Side-chain replacements in an antibody Fv directed at a DUF2397 family protein

The target was a DUF2397 family protein from Bacillota, possibly a single domain of it: MKINEKLTKPITEVNYLRAENVDRYRVIIRFFYEQYEKIQYWLYKEDVFEAMIQTGLFPDYTLDQCQSDLSSLTEWKNLIAIQDTSKVTSIEEFKNRKYRYQLSEYTIEIERMTLKLENLQVEGASLEPTLLERIQYQIMCIETLQDASMEEIHTWWKDLNANFIRLNQNYQDYIRTLNNAKAEEMMKTESFLLFKDTFNKTGYRHH

The starting Fv, numbered sequentially along each chain, was: VH: EVQLVESGGGLVKPGGSLKLSCTASGFTFSKYGMSWVRQTPEKRLEWVAFITYRRGNTYYPDTVKGRFTISRDNAENTLYLQMSSLKSEDTAIYYCARVLSTSMDYWGLGTTLTVSS VL: DIQMTQSPSSLSASLGGRVTITCKASQDISKRLAWYQHKPGKGPRLLIHYYYKLQPGIPSRFSGSGSGRDYSFSISNLEPEDVATYYCLQYYYLNSFGAGTKLELK

Predicted complex (target, then binder):
């Protein structure tokens, strides 16, 4: 194993997971992540405050607490804060500009990890035999995406790719365990082969 | 205007058979997958069959697999559900629905099947 | 099969009020959740697809949210025409409906 600086470098972006107000920070980060998944990358303090109130978990939550939480998450590199762009024509307008916030790249991946951890036991209930049926179904559903948004298409590609990777990683064991005509027939179906050919030709990248 | 009109419902004894039809208009029928969904007397919705449009692949829940067959006639803009070995639990209002993104965007008004002795 | 647990089974609310209905899936459904409105004598009406996207012609007082296994549907500024039964549908793998929520006005 080769040791390098990336392996031993502290990851300050995880600090919020152990902080005193972790309940507030995790809800805030989840809200940003949900908006990120809807292609809404930039949020204002007021957006975050309303989301926190709507949960009902924090009945005494104030705008000052929201500002303090956003400042802490910015300090820990979870959020990137930028003042709104300068269509400003006066010093007064400059002083009154709002900050907007977005997730950092590391925090997006951390939130994906926490989501996986939340669902870990549920995935263990899914048997390998349904993986081939799920992949076949996902491929056949491409015909139903004719009016789908870019967001829906991206999620479809991510889900299919994840299942295909799982299938490839366990191909020999999965085929031996099932050892049935159904699994082999699914791999030979024209729809599966057409998808594999289309996927390779399009060069689609994740994101 | 998308329209889906179901027909063929009625009273059938347990063990019997019945074929439902759904006539489609207002869209290019041959370019859409189609589903059957039923509403039970308890007001529950249950999906019962799906057919794709390119290859005619069919999908069923375990509750009806082997007893129900979905089919389509694109020349007649008509969807079918052949039901056999009917049980009292199959008593329901049966809806025809157009599929989009594997959910259903347009539904008919339904046709009633009653299975009783 | 993916099981959908819908809550509550019935609701009463005042005109102009707000209600929230939830659905929990037995496994991650990757945001493939739709919400339907159903009135007696009519076919179900699709309100929301892909967990939050309103269908054309659906008022913005309807909204949806969620991720993973947990999804919510809300109606604000309730109107008399909103009296109906509401269902969630997962369409990630095959189709499964929630048991439904009957909404009544006080």
């Amino acid at each position: 194993m080769k040791i390098n600086e990336k392996l031993t470098k502290p990851i300050t972006e995880v600090n919020y997971l152990r902080a005193e107000n972790v309940d507030r920070y995790r809800v805030i980060i989840r809200f940003f992540y949900e908006q990120y998944e809807k292609i809404q990358y930039w949020l204002y303090k007021e957006d975050v405050f309303e989301a926190m109130i709507q949960t009902g978990l924090f009945p005494d939550y104030t705008l000052d607490q929201c500002q303090s939480d956003l400042s802490s998450l910015t300090e820990w590199k979870n959020l990137i804060a930028i003042q709104d762009t300068s269509k400003v024509t006066s010093i007064e307008e400059f002083k009154n500009r709002k900050y907007r916030y977005q997730l950092s790249e590391y925090t997006i991946e951390i939130e994906r990890m926490t989501l996986k951890l939340e669902n870990l036991q549920v995935e263990g209930a899914s048997l390998e035999p349904t993986l081939l049926e799920r992949i076949q179904y996902q491929i056949m559903c491409i015909e139903t995406l004719q009016d789908a948004s870019m967001e829906e298409i991206h999620t479809w590609w991510k889900d299919l790719n994840a299942n295909f990777i799982r299938l490839n990683q366990n191909y020999q064991d999965y085929i031996r365990t099932l050892n049935n005509a159904k699994a082999e027939e699914m791999m030979k179906t024209e729809s599966f082969l057409l998808f594999k050919d289309t996927f390779n030709k399009t060069g689609y990248r994740h994101h | 205007e998308v329209q889906l009109v179901e027909s063929g419902g009625g009273l059938v004894k347990p063990g019997g058979s019945l074929k439902l039809s759904c006539t489609a208009s207002g869209f290019t029928f041959s370019k859409y997958g189609m589903s059957w969904v039923r509403q039970t007397p308890e007001k529950r919705l249950e999906w019962v069959a799906f057919i794709t449009y390119r290859r005619g692949n069919t999908y069923y829940p375990d509750t009806v697999k082997g007893r129900f067959t979905i089919s389509r006639d694109n020349a007649e803009n008509t969807l079918y559900l052949q039901m056999s070995s009917l049980k009292s639990e199959d008593t329901a209002i049966y809806y025809c629905a157009r599929v989009l993104s594997t959910s259903m965007d347009y539904w008919g008004l339904g046709t009633t099947l009653t299975v009783s002795s | 099969d993916i099981q959908m647990t819908q809550s509550p089974s019935s609701l009463s609310a005042s005109l102009g009020g707000r209600v929230t209905i939830t659905c929990k899936a037995s496994q991650d459904i990757s945001k493939r959740l739709a919400w339907y409105q159903h009135k007696p004598g009519k076919g179900p009406r699709l309100l929301i697809h892909y967990y939050y996207k309103l269908q054309p012609g659906i008022p913005s007082r309807f909204s949806g949210s969620g991720s993973g296994r947990d999804y919510s549907f809300s109606i604000s500024n309730l109107e008399p025409e909103d009296v109906a039964t509401y269902y969630c549908l997962q369409y990630y793998y095959l189709n499964s409906f929630g048991a439904g929520t009957k909404l009544e006005l006080k």

All structures and binding changes described here were predicted computationally, and none was observed experimentally.

The first variant had lysine in place of VH Thr52, which lay against target Glu143, and isoleucine in place of VL Leu94, which rested on target Tyr137 and hydrogen-bonded to it through the backbone. When these replacements were introduced, the predicted complex was far weaker, and the starting design remained the current lead. No reliable binding mode emerged. Lysine may have been too long for its site despite the nearby acid, or isoleucine's branching may have disturbed the fit against Tyr137.

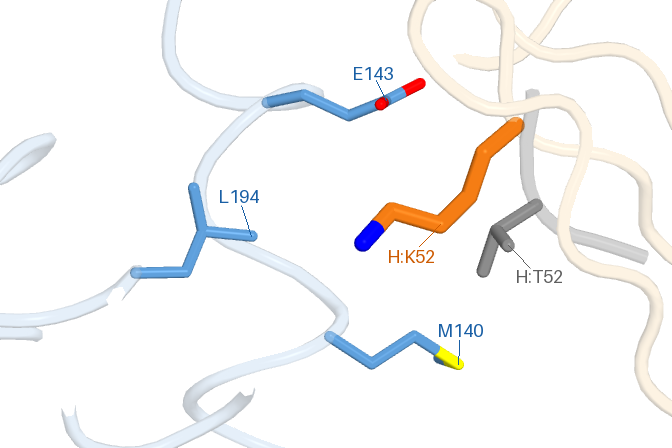
Lysine in place of VH Thr52 near target Met140, Glu143 and Leu194, with the old side chain gray, the new one orange and target residues blue. Here and below, any dashes link polar atoms that lie close in one sampled model; the text goes by what most predictions agree on, which may be fewer bonds.

The next variant combined glutamate in place of VL Arg32, the salt-bridge partner of target Asp159, with valine in place of VL Leu94, beside target Tyr137. Following these replacements, the modelled complex was much less stable, and both were discarded. Its geometry was uncertain, but the charge reversal would probably have turned attraction to Asp159 into repulsion.

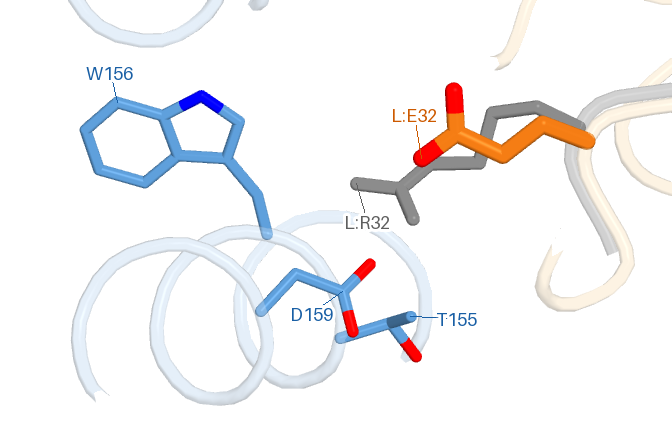
Glutamate in place of VL Arg32, overlaid on the earlier pose with target Thr155, Trp156 and Asp159.

Isoleucine was then put in place of VH Thr102, which touched target Cys141 and Thr144, and phenylalanine in place of VL Tyr93, which lay against target Arg134 and Tyr137. This binder was predicted to underperform the current lead and was set aside. With no dependable pose, it was unclear whether isoleucine's extra bulk or the loss of the tyrosine hydroxyl was responsible.

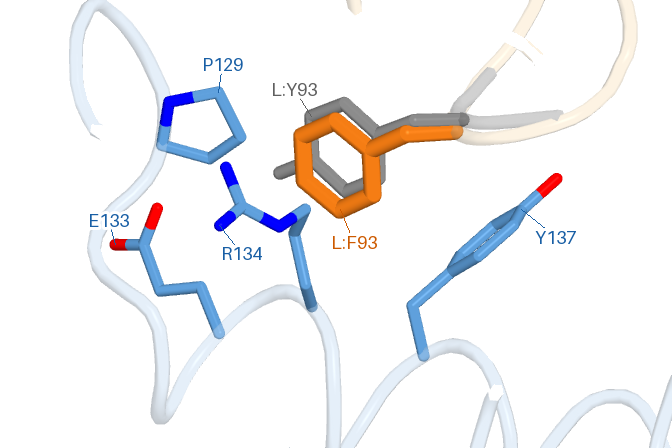
Phenylalanine in place of VL Tyr93, with target Pro129, Glu133, Arg134 and Tyr137.

Phenylalanine in place of VL Tyr93 was also tried alongside leucine in place of VH Lys31, proline in place of VH Phe50 and phenylalanine in place of VH Tyr53. Lys31 had grazed target Gln146, Phe50 had packed against target Tyr137, and Tyr53 had contacted target Glu143 through packing and a backbone hydrogen bond. Given these replacements, predicted binding dropped sharply, and none was kept. The pose was unresolved. Proline was a plausible cause, since it removes an aromatic contact and can distort a β-strand.

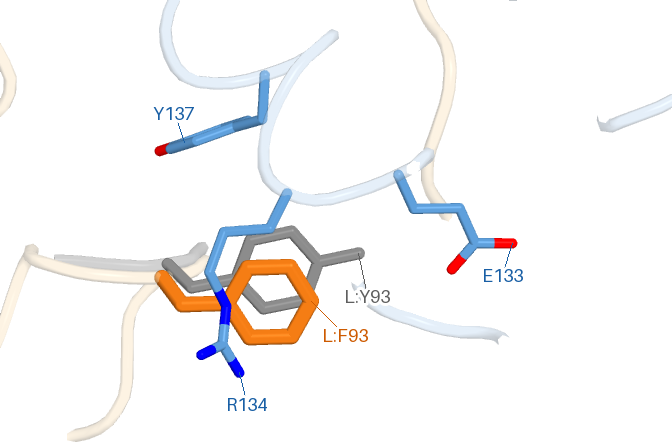
Phenylalanine in place of VL Tyr93, overlaid on the earlier pose with target Glu133, Arg134 and Tyr137.

Another variant had phenylalanine in place of VL Tyr52, which hydrogen-bonded to target Glu151, and leucine in place of VL Tyr93, beside target Arg134 and Tyr137. If tested, it would be expected to fall far behind the current lead, which was retained. No trustworthy placement was found. Phenylalanine lacks a hydroxyl to offer Glu151, and leucine lacks a flat ring, so either loss could have mattered.

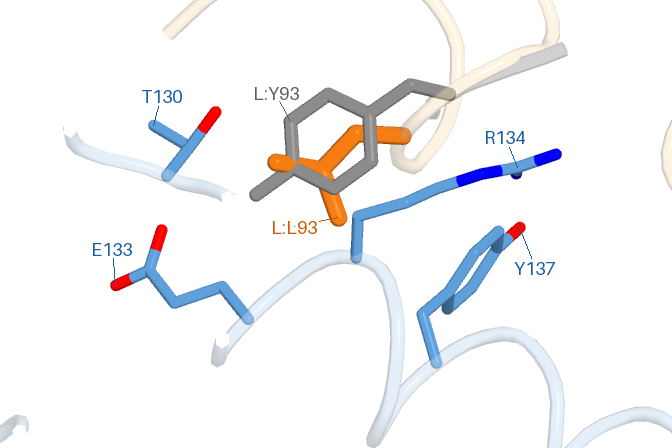
Leucine in place of VL Tyr93, with target Thr130, Glu133, Arg134 and Tyr137.

Tryptophan in place of VL Tyr93 was paired with phenylalanine in place of VL Tyr50, which packed against target Glu151 and Glu152 and hydrogen-bonded to target Thr155. The predicted effect was favorable for binding, and this variant became the current lead. Phe50 kept the packing and rested on Thr155 without the hydrogen bond, while Trp93 reached target Glu133 as well as Arg134 and Tyr137. The broader indole probably covered this helical surface better, although its contribution was not isolated.

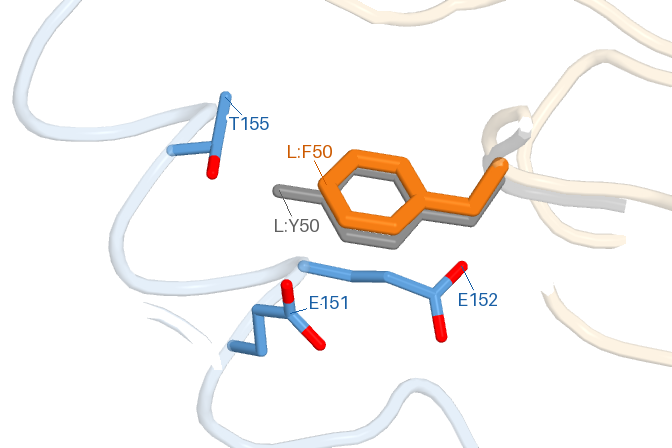
Phenylalanine in place of VL Tyr50, with target Glu151, Glu152 and Thr155.

The following variant had aspartate in place of VL Ser30 and serine in place of VL Tyr52, residues that hydrogen-bonded to target Asp159 and Glu151, respectively. When these were introduced, the computed complex was much weaker, and the current lead stood. No credible pose was obtained. Aspartate would likely have been repelled by Asp159, and serine may have been too short to reach Glu151.

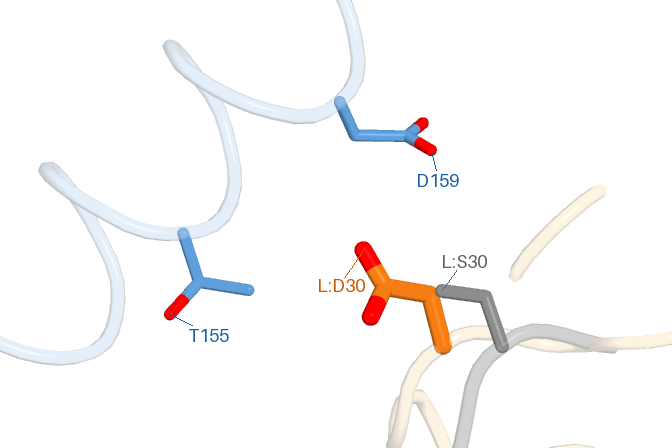
Aspartate in place of VL Ser30, with target Thr155 and Asp159.

Next came arginine in place of both VH Lys31 and VH Asn57, methionine in place of VL Asp28, and serine in place of VL Tyr51. Asn57 had packed against target Met140, Lys31 and Tyr51 had only brushed target Gln146 and Glu151, respectively, and Asp28 had no persistent contact. Following these replacements, the modelled complex was about equally stable, and they were not adopted. Arg31 still skimmed Gln146, Arg57 lightly touched target Gln136 and Met140, and Met28 and Ser51 held no lasting contacts. Elsewhere, VL Lys31 gained a salt bridge to Glu151 and VL His49 a hydrogen bond to target Glu152. The replaced positions were probably too peripheral to matter much.

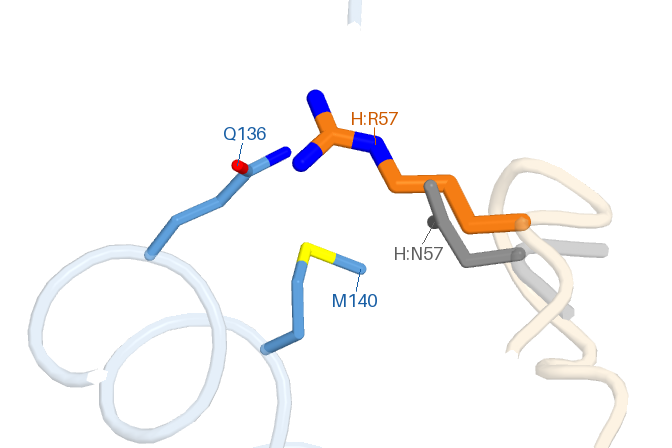
Arginine in place of VH Asn57, with target Gln136 and Met140.

Leucine in place of VH Tyr32, which grazed target Gln146, was combined with asparagine in place of VH Ser101, whose backbone hydrogen-bonded to that of target Thr144. This binder was predicted to roughly match the current lead and was not carried forward. Leu32 remained marginal. Asn101 kept the backbone bond, packed against target Asp147 and hydrogen-bonded to the backbone of target Ala148. Losses elsewhere, including VH Thr102 packing on target Cys141 and the bond from VL Lys53 to target Ser149, may have offset these gains.

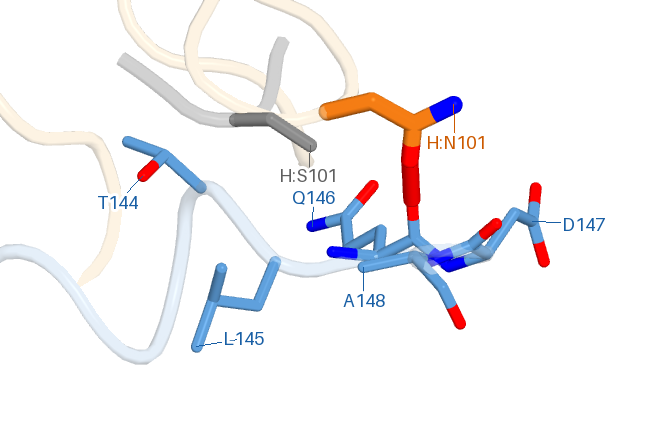
Asparagine in place of VH Ser101, with the earlier binder overlaid on the new pose beside target Thr144 through Ala148.

Asparagine in place of VH Ser101 was tried again, now with tyrosine in place of VH Arg55, valine in place of VH Thr102 and phenylalanine in place of VL Leu94. Arg55 had no stable contact, Thr102 had touched target Cys141 and Thr144, and Leu94 had engaged target Tyr137. Given these replacements, predicted binding rose, making this the current lead. Asn101 lay along the target loop and hydrogen-bonded to the backbone of Gln146, Asp147 and Ala148. Val102 packed against Cys141 and target Trp156, Phe94 preserved the Tyr137 contacts, and Tyr55 just reached target Glu143, although VH Thr52 and Tyr53 lost interactions with that residue. An amide suits exposed backbone, and valine offers a nonpolar surface of threonine's size. These may have worked together, since Asn101 had brought no net gain in the previous variant.

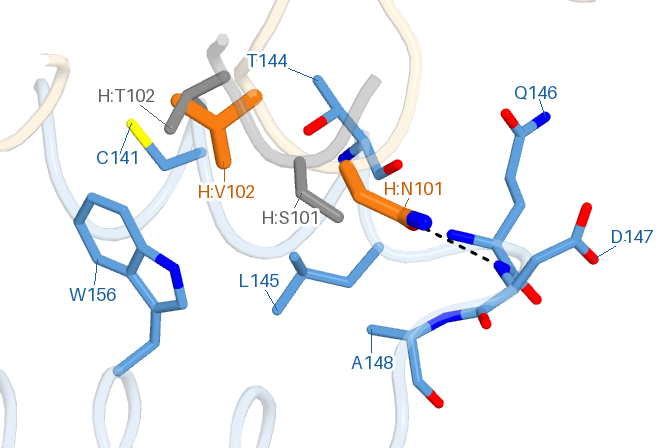
Asparagine in place of VH Ser101 and valine in place of VH Thr102, with target Cys141, Thr144 through Ala148, and Trp156.

A further variant had methionine in place of VH Val102, beside target Cys141 and Trp156, and phenylalanine in place of VL Trp93, which covered target Glu133, Arg134 and Tyr137. If tested, it would be expected to trail the current lead, so neither replacement was kept. Phe93 touched the same residues. Met102 lost Trp156 and spread across target Tyr137, Met140, Cys141 and Thr144, while VH Asn101 lost its bonds to the backbone of target Gln146 and Ala148. The longer side chain may have displaced its neighbor, though the smaller ring at VL 93 could also have contributed.

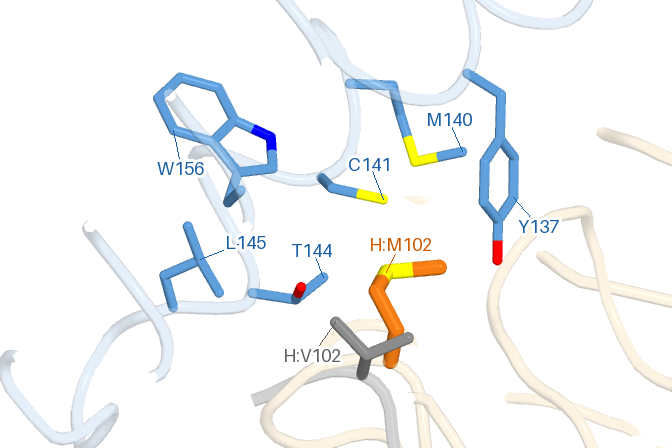
Methionine in place of VH Val102, with target Tyr137, Met140, Cys141, Thr144, Leu145 and Trp156.

Asparagine in place of VH Tyr55 was then combined with aspartate in place of VL Gln27, tyrosine in place of VL Ser30 and methionine in place of VL Arg32. In the current lead, Tyr55 lightly touched target Glu143, Gln27 target Arg134, and Ser30 target Thr155 and Asp159. Arg32 packed against Thr155 and target Trp156, bonded to the Thr155 backbone and formed a salt bridge with Asp159. The computed effect was strongly unfavorable for binding, and the variant was dropped. Asn55 and Asp27 made no sustained contact, and Tyr30 only brushed Thr155. Met32 preserved the packing but neither polar interaction. As with glutamate earlier, loss of the positive charge was the likeliest explanation, and a new hydrogen bond from VL Tyr92 to Asp159 apparently did not compensate.

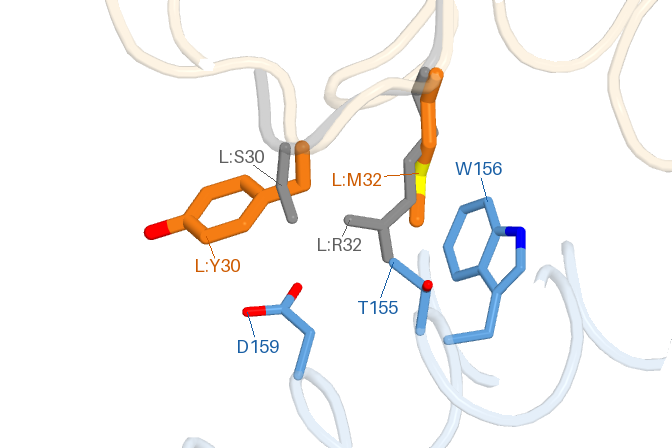
Methionine in place of VL Arg32 and tyrosine in place of VL Ser30, with target Thr155, Trp156 and Asp159.

The next variant had asparagine in place of VH Arg54, which grazed target Glu143, and valine in place of VL Ile29, which had no consistent target contact. When these were introduced, the predicted complex was tighter, and the variant became the current lead. Asn54 only skimmed Glu143 and target Thr144, and Val29 still made no steady contact, so direct contacts did not explain the gain. Nearby loops may have settled differently: VH Tyr53 gained packing on Thr144, and VL Gln27 and Ser30 hydrogen-bonded to target Arg134 and Asp159, respectively, although VH Asn101 and Val102 lost their backbone bonds to Thr144.

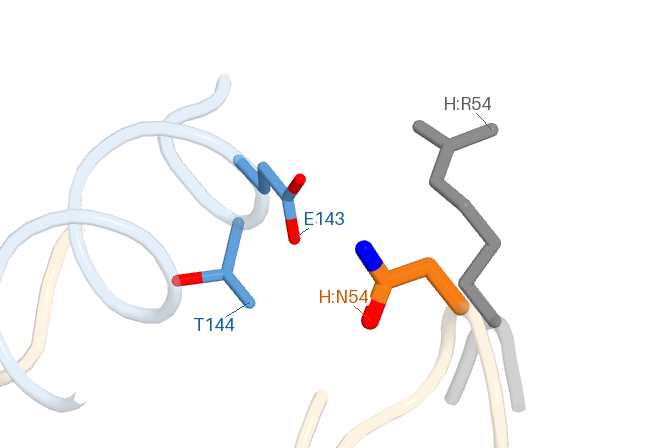
Asparagine in place of VH Arg54, with the earlier binder overlaid on the new pose beside target Glu143 and Thr144.

Glutamine in place of VH Thr52, now resting on target Met140, was paired with serine in place of VL Phe50, which lay across target Glu151, Glu152 and Thr155. Following these replacements, the modelled complex was far less stable, and both were rejected. The binder could not be placed reliably. Serine would have removed a broad packing surface, and glutamine, like lysine before it, may have been too long for VH 52.

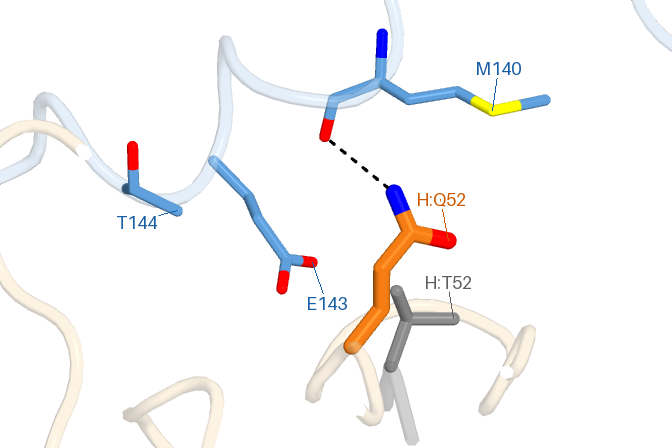
Glutamine in place of VH Thr52, with target Met140, Glu143 and Thr144.

Asparagine in place of VH Tyr32, at the edge of target Gln146, was combined with phenylalanine in place of VH Tyr53, which packed against target Thr144 and Gln146. This binder was predicted to underperform the current lead and was not kept. Asn32 still brushed Gln146, but Phe53 lost its packing and only grazed target Glu143, and VH Asn101 no longer rested on target Leu145. The Tyr53 hydroxyl may have helped seat the ring against this polar patch, although the replacements were not separated.

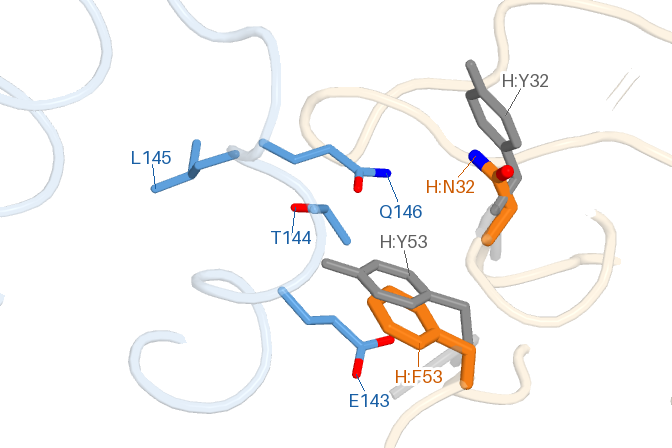
Phenylalanine in place of VH Tyr53 and asparagine in place of VH Tyr32, with target Glu143 through Gln146.

The best design overall carried Asn54, Tyr55, Asn101 and Val102 in VH and Val29, Phe50, Trp93 and Phe94 in VL. It was predicted to bind far better than the starting design, through a confidently modelled interface.

Its sequence was: VH: EVQLVESGGGLVKPGGSLKLSCTASGFTFSKYGMSWVRQTPEKRLEWVAFITYNYGNTYYPDTVKGRFTISRDNAENTLYLQMSSLKSEDTAIYYCARVLNVSMDYWGLGTTLTVSS VL: DIQMTQSPSSLSASLGGRVTITCKASQDVSKRLAWYQHKPGKGPRLLIHFYYKLQPGIPSRFSGSGSGRDYSFSISNLEPEDVATYYCLQYYWFNSFGAGTKLELK

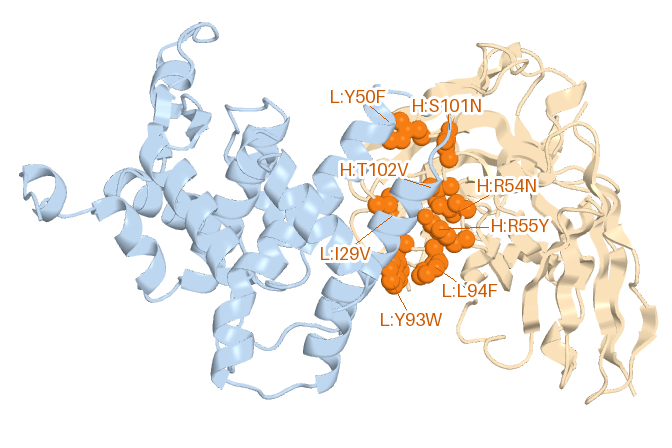
The final complex, with the target pale blue, the binder pale orange and side chains that differ from the start as orange spheres.

Overall, the predictions favored aromatic side chains against the target's helices: VL Trp93 over Glu133, Arg134 and Tyr137, VL Phe94 on Tyr137, VL Phe50 across Glu151, Glu152 and Thr155, and VH Phe50 and Tyr59 on Met140. They favored compact residues at VH 52, beside target Met140, and VH 102, where valine met target Cys141 and Trp156. The target loop from Leu145 to Ala148 was matched by the amide of VH Asn101, with VH Tyr53 alongside. The target's acids called for positive charges or hydrogen-bond donors, namely VL Arg32 and Ser30 at Asp159, VL Tyr52 and Lys53 at Glu151, and VL His49 at Glu152.

The predictions disfavored variants that placed acids near target Asp159, removed VL Arg32 or Tyr52, lengthened VH 52 or 102, replaced VH Phe50 or Tyr53, shrank the ring at VL 50 or 93, or put β-branched residues at VL 94. Because every variant combined replacements, each single-position preference remained an inference.